# Substitutions in a minibinder against a bacterial aldehyde dehydrogenase

Target, a bacterial aldehyde dehydrogenase (possibly a single domain of it): MERNERNIDVLNDLIKINNDRVEGYQKAITNTGETDIDLRNIFNQMADESRGYLRELTDQVRRLGGEPASGSTAPGKVYRVWMDVKSGLSRSERKSVLEECEYGEDAAQKAYEKALDAENDLSPEVRSLVQREKNNLKASHNTIKSHRDMQRKAKK

Starting minibinder: KKKSRRSRDREERREELAKKIAAIAQAQAMIQKMIREELRELRRRRNDRGDRDDRGGDDRDRDDLEDSLDAFEFVQKNMRQMLEEFLEELDQ

Structure prediction before any mutation:
């Protein structure tokens, strides 16, 4: 039970982070031009990946007898308010939107790294799930970086 | 003719600057409200724990506050950079 409560808390932290990711990529789509179909498809894919993680994390919380968290993190909400303000103050360029997405990807990586700290004493099943999601998120982060770098290449 | 174009250009720049400053002030107010709501939530969670010794809950509250302060600092740095850009525009 004490281990279950600790694991539930960690899983719920990751649920909130993935809610931040879904909302963040939805915002990025809104801030991306209608003709940037490649970026909008990537952003939708990233949001869908986090929806998958939300299902997996929610199932684990319920298996442990906990109540899945709702909502997102306060830092994520602050950041999205700023994204809206920034987009109204300057034109949303592909590079700027991708840089904002990269900030969000860094935050997700840090949250998953913290979740895997030995002091959390995750059960093998939970640790394996969190590690797999972290590995997938790293691949997603690399995808975002690659598209930002392609922006600079096209500008040449 | 030159005066008319110059007067319109100056008026447009002033309007754009005023909108930018108002948007930044509005963002600051919204963020302050969000910080107050986070502090209120942390107080509520602590009150819900009551006399219970829950070190995991206290650690989570501290982590949440640190994350919120980090986000606030990031936004403040961005706001400062935008204000500096606005000032550079005025010098031109």
């Amino acid at each position: 039970m004490e281990r279950n409560e600790r694991n539930i808390d960690v899983l719920n932290d990751l649920i909130k982070i993935n809610n931040d990711r879904v909302e963040g990529y939805q915002k990025a789509i809104t801030n991306t031009g209608e003709t940037d179909i490649d970026l909008r498809n990537i952003f939708n894919q990233m949001a869908d990946e986090s929806r998958g993680y939300l299902r997996e994390l929610t199932d684990q919380v319920r298996r442990l007898g906990g109540e899945p968290a709702s909502g997102s993190t306060a830092p994520g909400k602050v950041y999205r308010v700023w994204m809206d303000v920034k987009s109204g103050l300057s034109r949303s360029e592909r590079k700027s939107v991708l840089e904002e997405c990269e900030y969000g990807e860094d935050a997700a990586q840090k949250a998953y790294e913290k979740a895997l700290d030995a002091e959390n004493d995750l059960s093998p099943e939970v640790r394996s799930l969190v590690q797999r999601e972290k590995n997938n998120l790293k691949a997603s982060h690399n995808t975002i970086k690659s598209h930002r770098d392609m922006q600079r290449k096209a500008k040449k | 003719k030159k005066k008319s174009r110059r007067s319109r250009d100056r008026e447009e720049r002033r309007e754009e600057l005023a909108k930018k400053i108002a948007a930044i002030a509005q963002a600051q107010a919204m963020i302050q409200k969000m910080i107050r709501e986070e502090l209120r939530e942390l107080r509520r969670r602590r009150n819900d724990r009551g006399d219970r010794d829950d070190r995991g809950g206290d650690d989570r509250d501290r982590d949440d506050l640190e994350d919120s302060l980090d986000a606030f600092e990031f936004v403040q740095k961005n706001m400062r950079q935008m204000l500096e850009e606005f000032l550079e525009e005025l010098d031109q």

All structures and effects on binding described here were computed rather than measured.

## 1. V75E and M79V

V75E with M79V was predicted to be unfavorable for binding to the target. In the starting design, both positions lay on binder helix 2 against target W82. The mutant could not be placed reliably on the target, so its contacts were unknown. A carboxylate and a shorter side chain may have covered the indole ring poorly, but their effects could not be separated. The starting design remained the current lead.

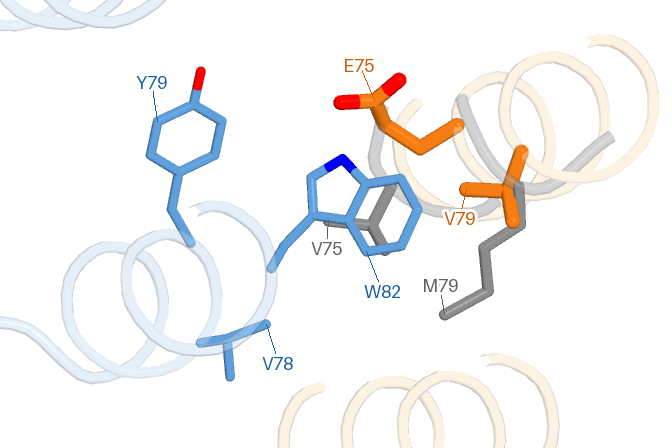
V75E and M79V near target V78, Y79 and W82, with old side chains in gray, new ones in orange and target residues in blue. Here and below, any dashes link polar atoms that lie close in one sampled model; some don't hold up in repeat predictions, and the text doesn't count them.

## 2. A23Q and E38F

The predicted outcome of A23Q with E38F for engagement of the target was essentially no change. On binder helix 1, Q23 rested against target L89 as the alanine had, and F38 took over the glutamate's contact with target A74. Neither larger side chain found a new partner, which may explain why the extra bulk brought no benefit. Neither substitution was kept.

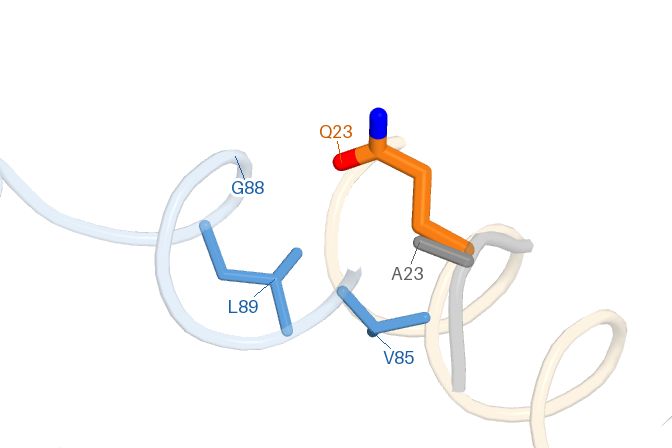
A23Q beside target V85, G88 and L89.

## 3. D67V and V75F

When D67V and V75F were introduced into the binder, predicted binding weakened. On helix 2, D67 had only grazed target P75 and K114, while V75 had leaned on target W82. The modelled complex was too uncertain to show what the new side chains did. Removing an acid near a lysine or changing the fit against the tryptophan could each have contributed. The current lead was retained.

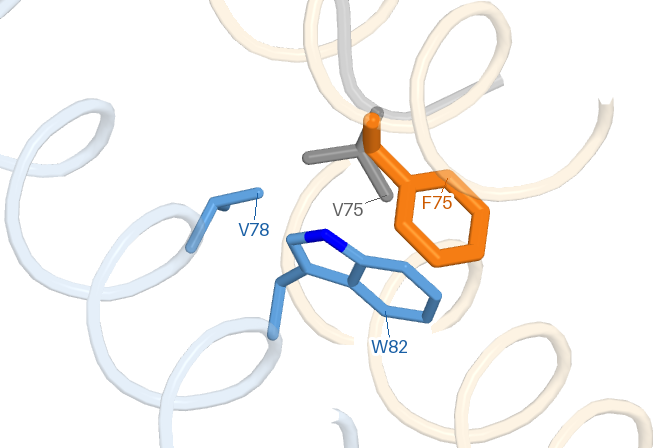
V75F with target V78 and W82.

## 4. F74M

Predicted binding by the F74M mutant resembled that of the current lead. The phenylalanine on binder helix 2 had contacted target Y79 and Y103. Methionine kept only the Y103 contact, while binder I31 gained one with target V81. A flexible nonpolar chain apparently served about as well as an aromatic ring beside these tyrosines. The substitution was not carried forward.

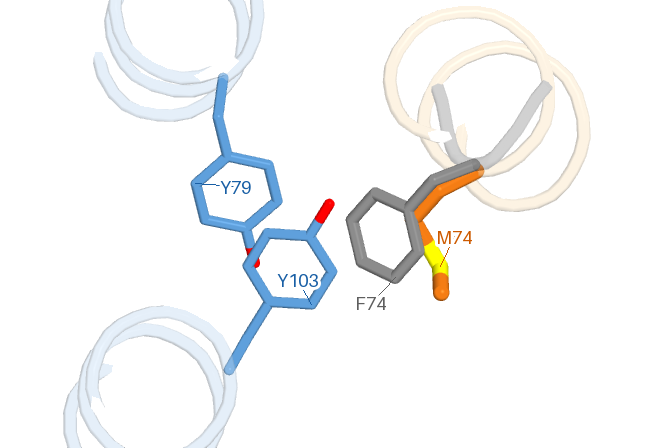
F74M next to target Y79 and Y103.

## 5. S68L

Relative to the current lead, S68L made the predicted interaction with the target much stronger. The serine on binder helix 2 had scarcely reached target A74 and P75, whereas leucine packed against both. Alanine and proline offer nonpolar surface, which a longer aliphatic side chain probably buried better than a small hydroxyl could. Elsewhere, target W82 gained a contact from binder I24 and a hydrogen bond from binder N78, suggesting that both helices had settled more closely. This mutant became the current lead.

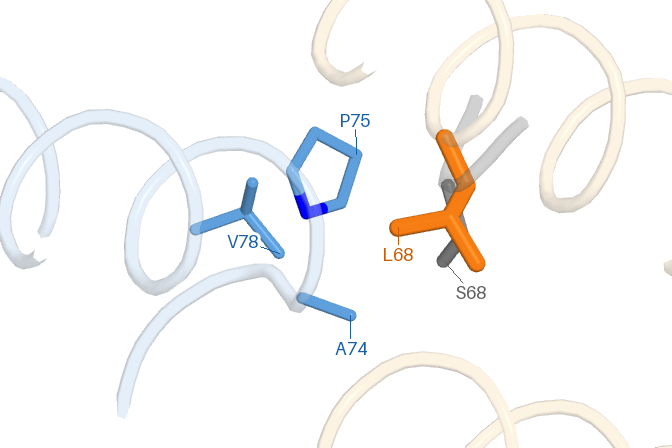
S68L with target A74, P75 and V78.

## 6. G56Y and A71V

G56Y with A71V, both on binder helix 2, was favorable for predicted binding. G56 had made no consistent contact, but the tyrosine lay against target R6 and hydrogen-bonded to target D9. At position 71, alanine had touched only target P75, and valine also reached V78 and Y79 in the same hydrophobic patch.

Binder I24 lost its contact with target W82, and binder L68 its contact with target A74. The newly covered surface presumably outweighed these losses, though neither substitution could be credited alone. Both joined S68L in the current lead.

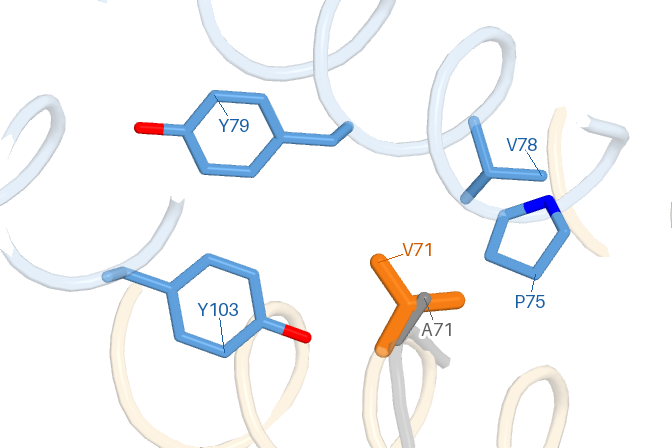
A71V among target P75, V78, Y79 and Y103.

## 7. L68I and V75H

The computed outcome of L68I with V75H for engagement of the target was a large loss. On binder helix 2, leucine had contacted target P75, but isoleucine held no lasting contact, perhaps because it branches closer to the backbone. H75 stayed against target W82 and added a hydrogen bond to it. Binder D67 picked up target P75, while binder I24, A27 and D63 lost their packing with target L89, V85 and K114, respectively. Either substitution could have caused this wider loosening, and both were dropped.

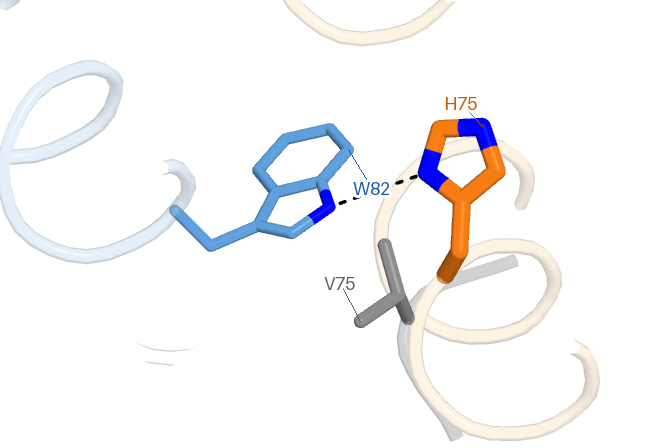
V75H beside target W82, with the old binder superimposed on the new pose.

## 8. I24A and V75F

With I24A and V75F in the binder, modelled binding weakened sharply. Shortening I24 on helix 1 left it only brushing target L89, while F75 on helix 2 remained against target W82. Farther away, binder Y56 lost its contacts with target R6 and D9, and binder D54 came near the like-charged D9. Poorer burial of target L89 was a plausible cost, but neither substitution was tested alone. The current lead stood.

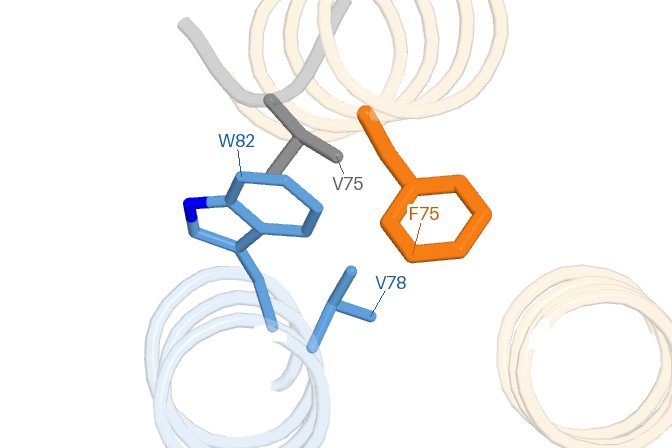
V75F alongside target V78 and W82.

## 9. A27G

Predicted binding by the A27G mutant trailed that of the current lead by a wide margin. The alanine methyl on binder helix 1 had nestled against target W82 and V85, whereas glycine made only glancing contact with target V81 and V85. Binder N78 also lost its hydrogen bonds to target W82 and K86. Removing the methyl probably left a gap in the hydrophobic interface, and glycine may also have made the helix less stable. Alanine was kept.

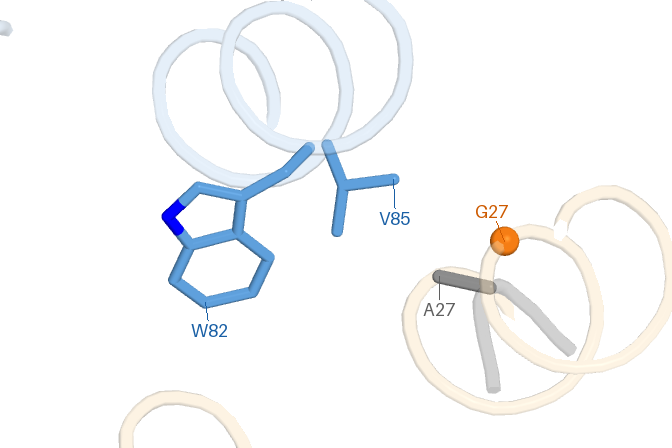
A27G facing target W82 and V85.

## 10. D59R and V75W

Relative to the current lead, D59R with V75W made the predicted interaction neither stronger nor weaker. On binder helix 2, D59 had sat near the similarly charged target E119. Arginine formed a salt bridge with that glutamate and a hydrogen bond to target N120, while W75 contacted target W82 as valine had. The better charge pairing may have been worth little in water, or the tryptophan may have offset it. Neither substitution was adopted.

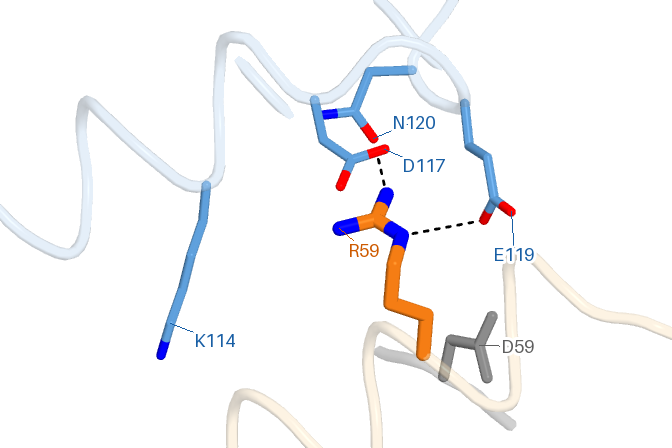
D59R near target K114, D117, E119 and N120.

## 11. D70L and V75I

D70L with V75I was computed to be unfavorable for binding. Binder D70, on helix 2, had formed a salt bridge with target K110, and leucine found no stable partner in its place. I75 preserved the contact with target W82, although binder N78 lost its hydrogen bond to that ring. Binder Y56 also switched its hydrogen bond from target D9 to D13. The missing salt bridge may have mattered, but its effect was not isolated. The pair was discarded.

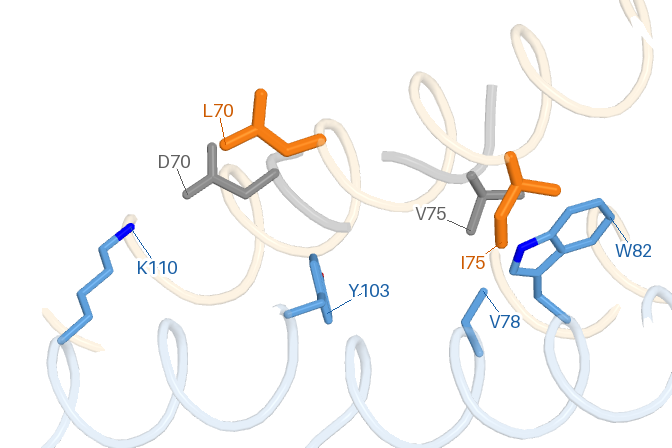
V75I and D70L with target V78, W82, Y103 and K110.

## 12. N78E

For predicted engagement of the target, the outcome of N78E was no appreciable change. The asparagine on binder helix 2 had packed against target W82 and hydrogen-bonded to both W82 and K86. Glutamate kept the tryptophan interactions and formed a salt bridge with the lysine. Exchanging one polar interaction for another with the same partner seemed an even trade. The current lead kept N78.

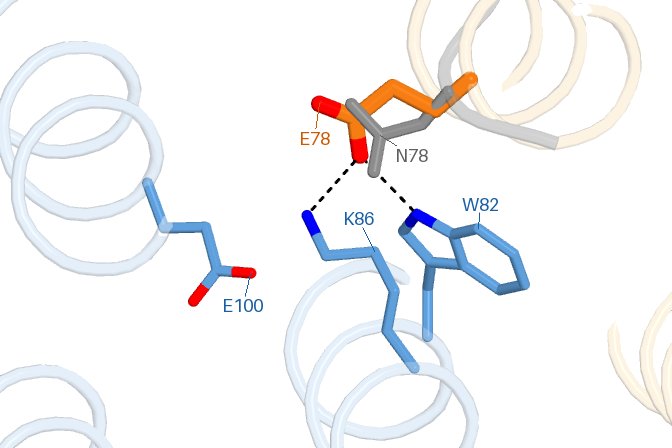
N78E with target W82, K86 and E100.

## 13. M79L

When M79L was introduced into the binder, predicted binding weakened greatly. Both methionine and leucine lay against target W82 from helix 2, so the local contact did not explain the result. Elsewhere, binder K20 and I31 lost their packing with target L89 and V78, respectively, although some contacts formed, including a salt bridge from binder D63 to target K114. The branched leucine may have altered how the helices sat on the target in this sequence. The current lead was unchanged.

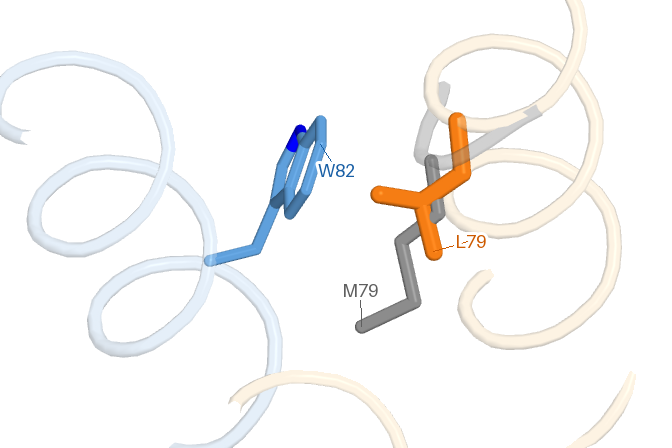
M79L beside target W82.

## 14. K20A and E38D

Modelled binding by the mutant carrying K20A and E38D fell behind that of the current lead. On binder helix 1, K20 had lain along target L89 and hydrogen-bonded to its backbone. Alanine hardly reached that leucine, and binder I24 lost contact with it too. D38 still touched target A74, as E38 had. New contacts from binder M82 and E85 to target R91 did not make up the difference. Uncovering target L89 was a plausible cause, though E38D could have contributed. Neither substitution was kept.

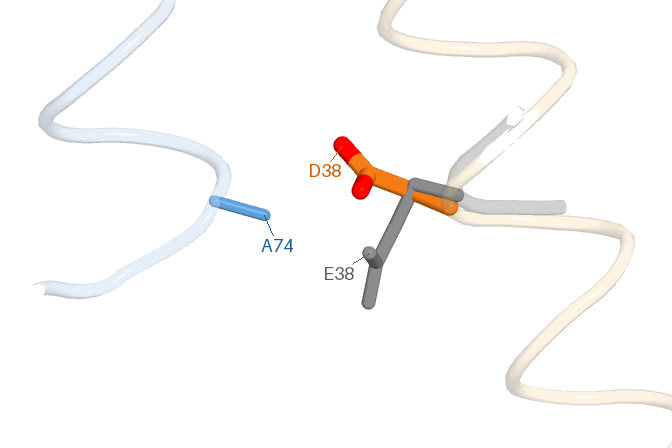
E38D next to target A74.

## 15. A27S and R60K

Compared with the current lead, A27S with R60K made the predicted interaction weaker. On binder helix 1, serine kept the alanine's contact with target V85 but lost the one with W82. On helix 2, lysine preserved the salt bridge to target D13 but lacked the arginine's packing against target D9. A hydroxyl may have suited the nonpolar site poorly, and lysine may have covered the acidic patch less well than a broad guanidinium group. Their shares remained unresolved, and both were dropped.

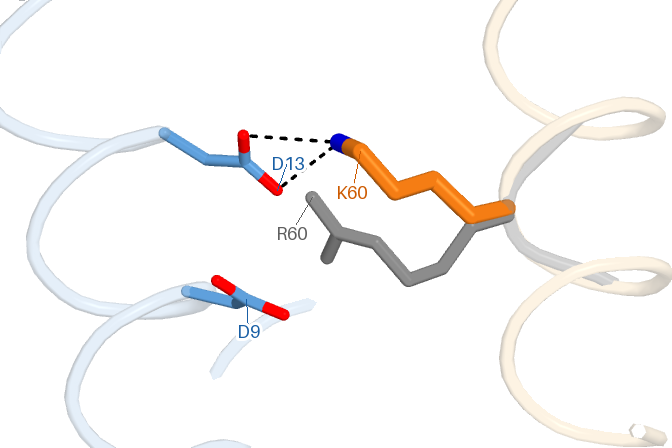
R60K facing target D9 and D13.

## 16. A27M

A27M was strongly unfavorable for predicted binding. Methionine on binder helix 1 contacted target W82 and V85, just as alanine had. However, binder N78 lost its hydrogen bond to target W82, and binder D63 its packing with target K114. Together with the glycine and serine mutants, this suggested a close-fitting nonpolar site that suited a methyl group and had little room for more. The current lead retained A27.

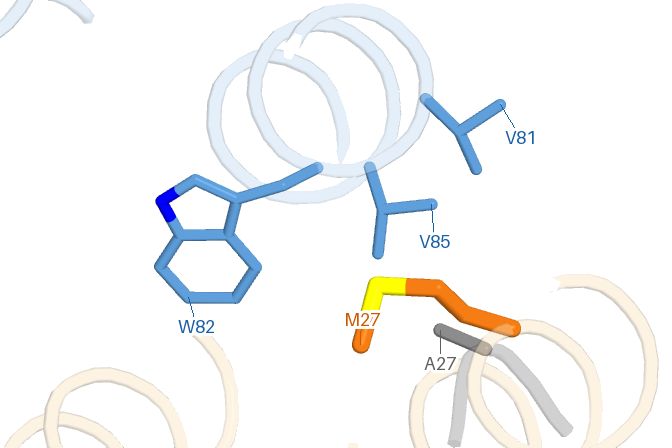
A27M among target V81, W82 and V85.

## 17. V71L and V75E

The expected outcome of V71L with V75E for engagement of the target was a loss. On binder helix 2, V71 had fitted against target P75, V78 and Y79, whereas leucine only skimmed Y79. E75 kept the contact with target W82, hydrogen-bonded to it and formed a salt bridge with target K86. The binder also shifted, separating its I31 from target V78 and its M34 from target K77. The new polar contacts apparently did not repay the disturbed packing, whichever substitution caused it. Neither was carried forward.

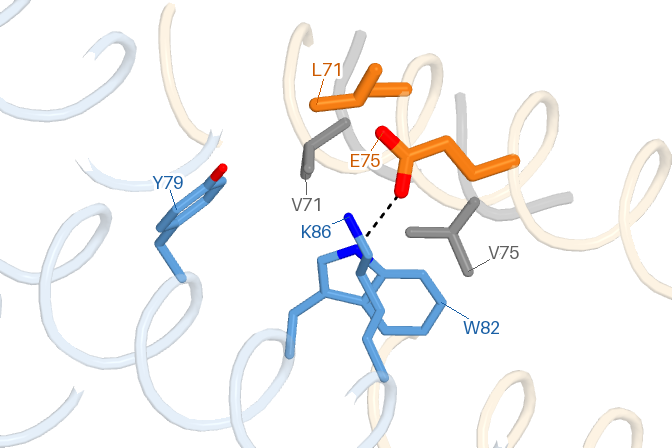
V71L and V75E near target Y79, W82 and K86, with the old binder overlaid on the new pose.

## 18. M34I and M79L

When M34I and M79L were introduced together, predicted binding improved. On binder helix 1, M34 had contacted target K77, V78 and V81, and isoleucine exchanged V81 for A74. Binder M30 and I31 now covered target V81, and binder L68 regained target A74. On helix 2, L79 remained against target W82. The gain came despite lost contacts between binder A27 and target V85, binder D70 and target K110, and the loss of the hydrogen bond from binder Y56 to target D9.

M79L alone had been strongly unfavorable in the same lead, so M34I made the difference when leucine occupied position 79, perhaps by letting the helices repack. M34I was never tested by itself. Both substitutions were kept.

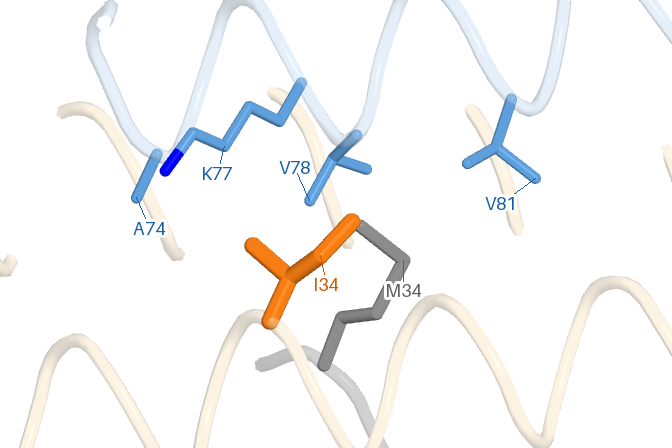
M34I with target A74, K77, V78 and V81.

## The final design

The best design carried M34I, G56Y, S68L, A71V and M79L, and was predicted to bind far better than the starting minibinder.

Final sequence: KKKSRRSRDREERREELAKKIAAIAQAQAMIQKIIREELRELRRRRNDRGDRDDRYGDDRDRDDLEDLLDVFEFVQKNLRQMLEEFLEELDQ

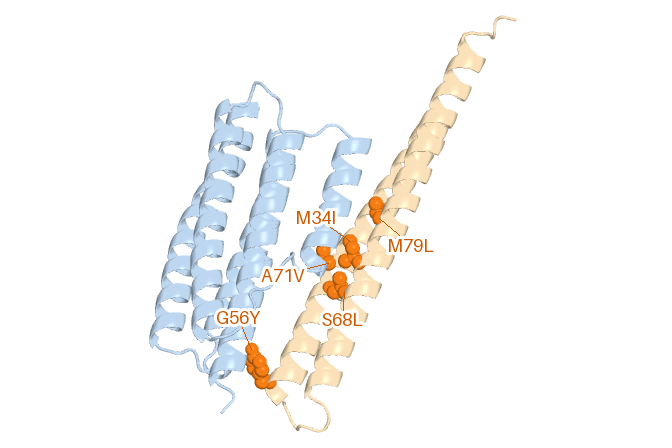
The whole final complex, with the target in pale blue, the binder in pale orange and side chains that differ from the start as orange spheres.

## What this target wants from a binder

The predictions favored closely fitted nonpolar side chains along the target's helical surface from A74 to L89. The clearest gain came from leucine at binder position 68, against target A74 and P75. Binder V71 covered target P75, V78 and Y79, while binder M30, I31 and I34 covered the stretch from target A74 to V81. Binder F74, V75, N78, L79 and M82 surrounded target W82, and binder K20, A23, I24, M82 and F86 gathered around target L89.

At the polar patch formed by target R6, D9 and D13, the favored design used tyrosine at binder position 56 and arginine at 60. Mutants with new salt bridges from positions 59, 75 or 78 brought no predicted gain.

The predictions argued against replacing binder A27 with glycine or methionine, and against M79L without M34I. Paired substitutions gave less direct reasons to avoid trimming K20 or I24, removing the acid at 70, or changing the branching at 68 or 71. No mutant that replaced V75 improved predicted binding, although tryptophan was tolerated alongside D59R, so valine remained the best-supported choice there.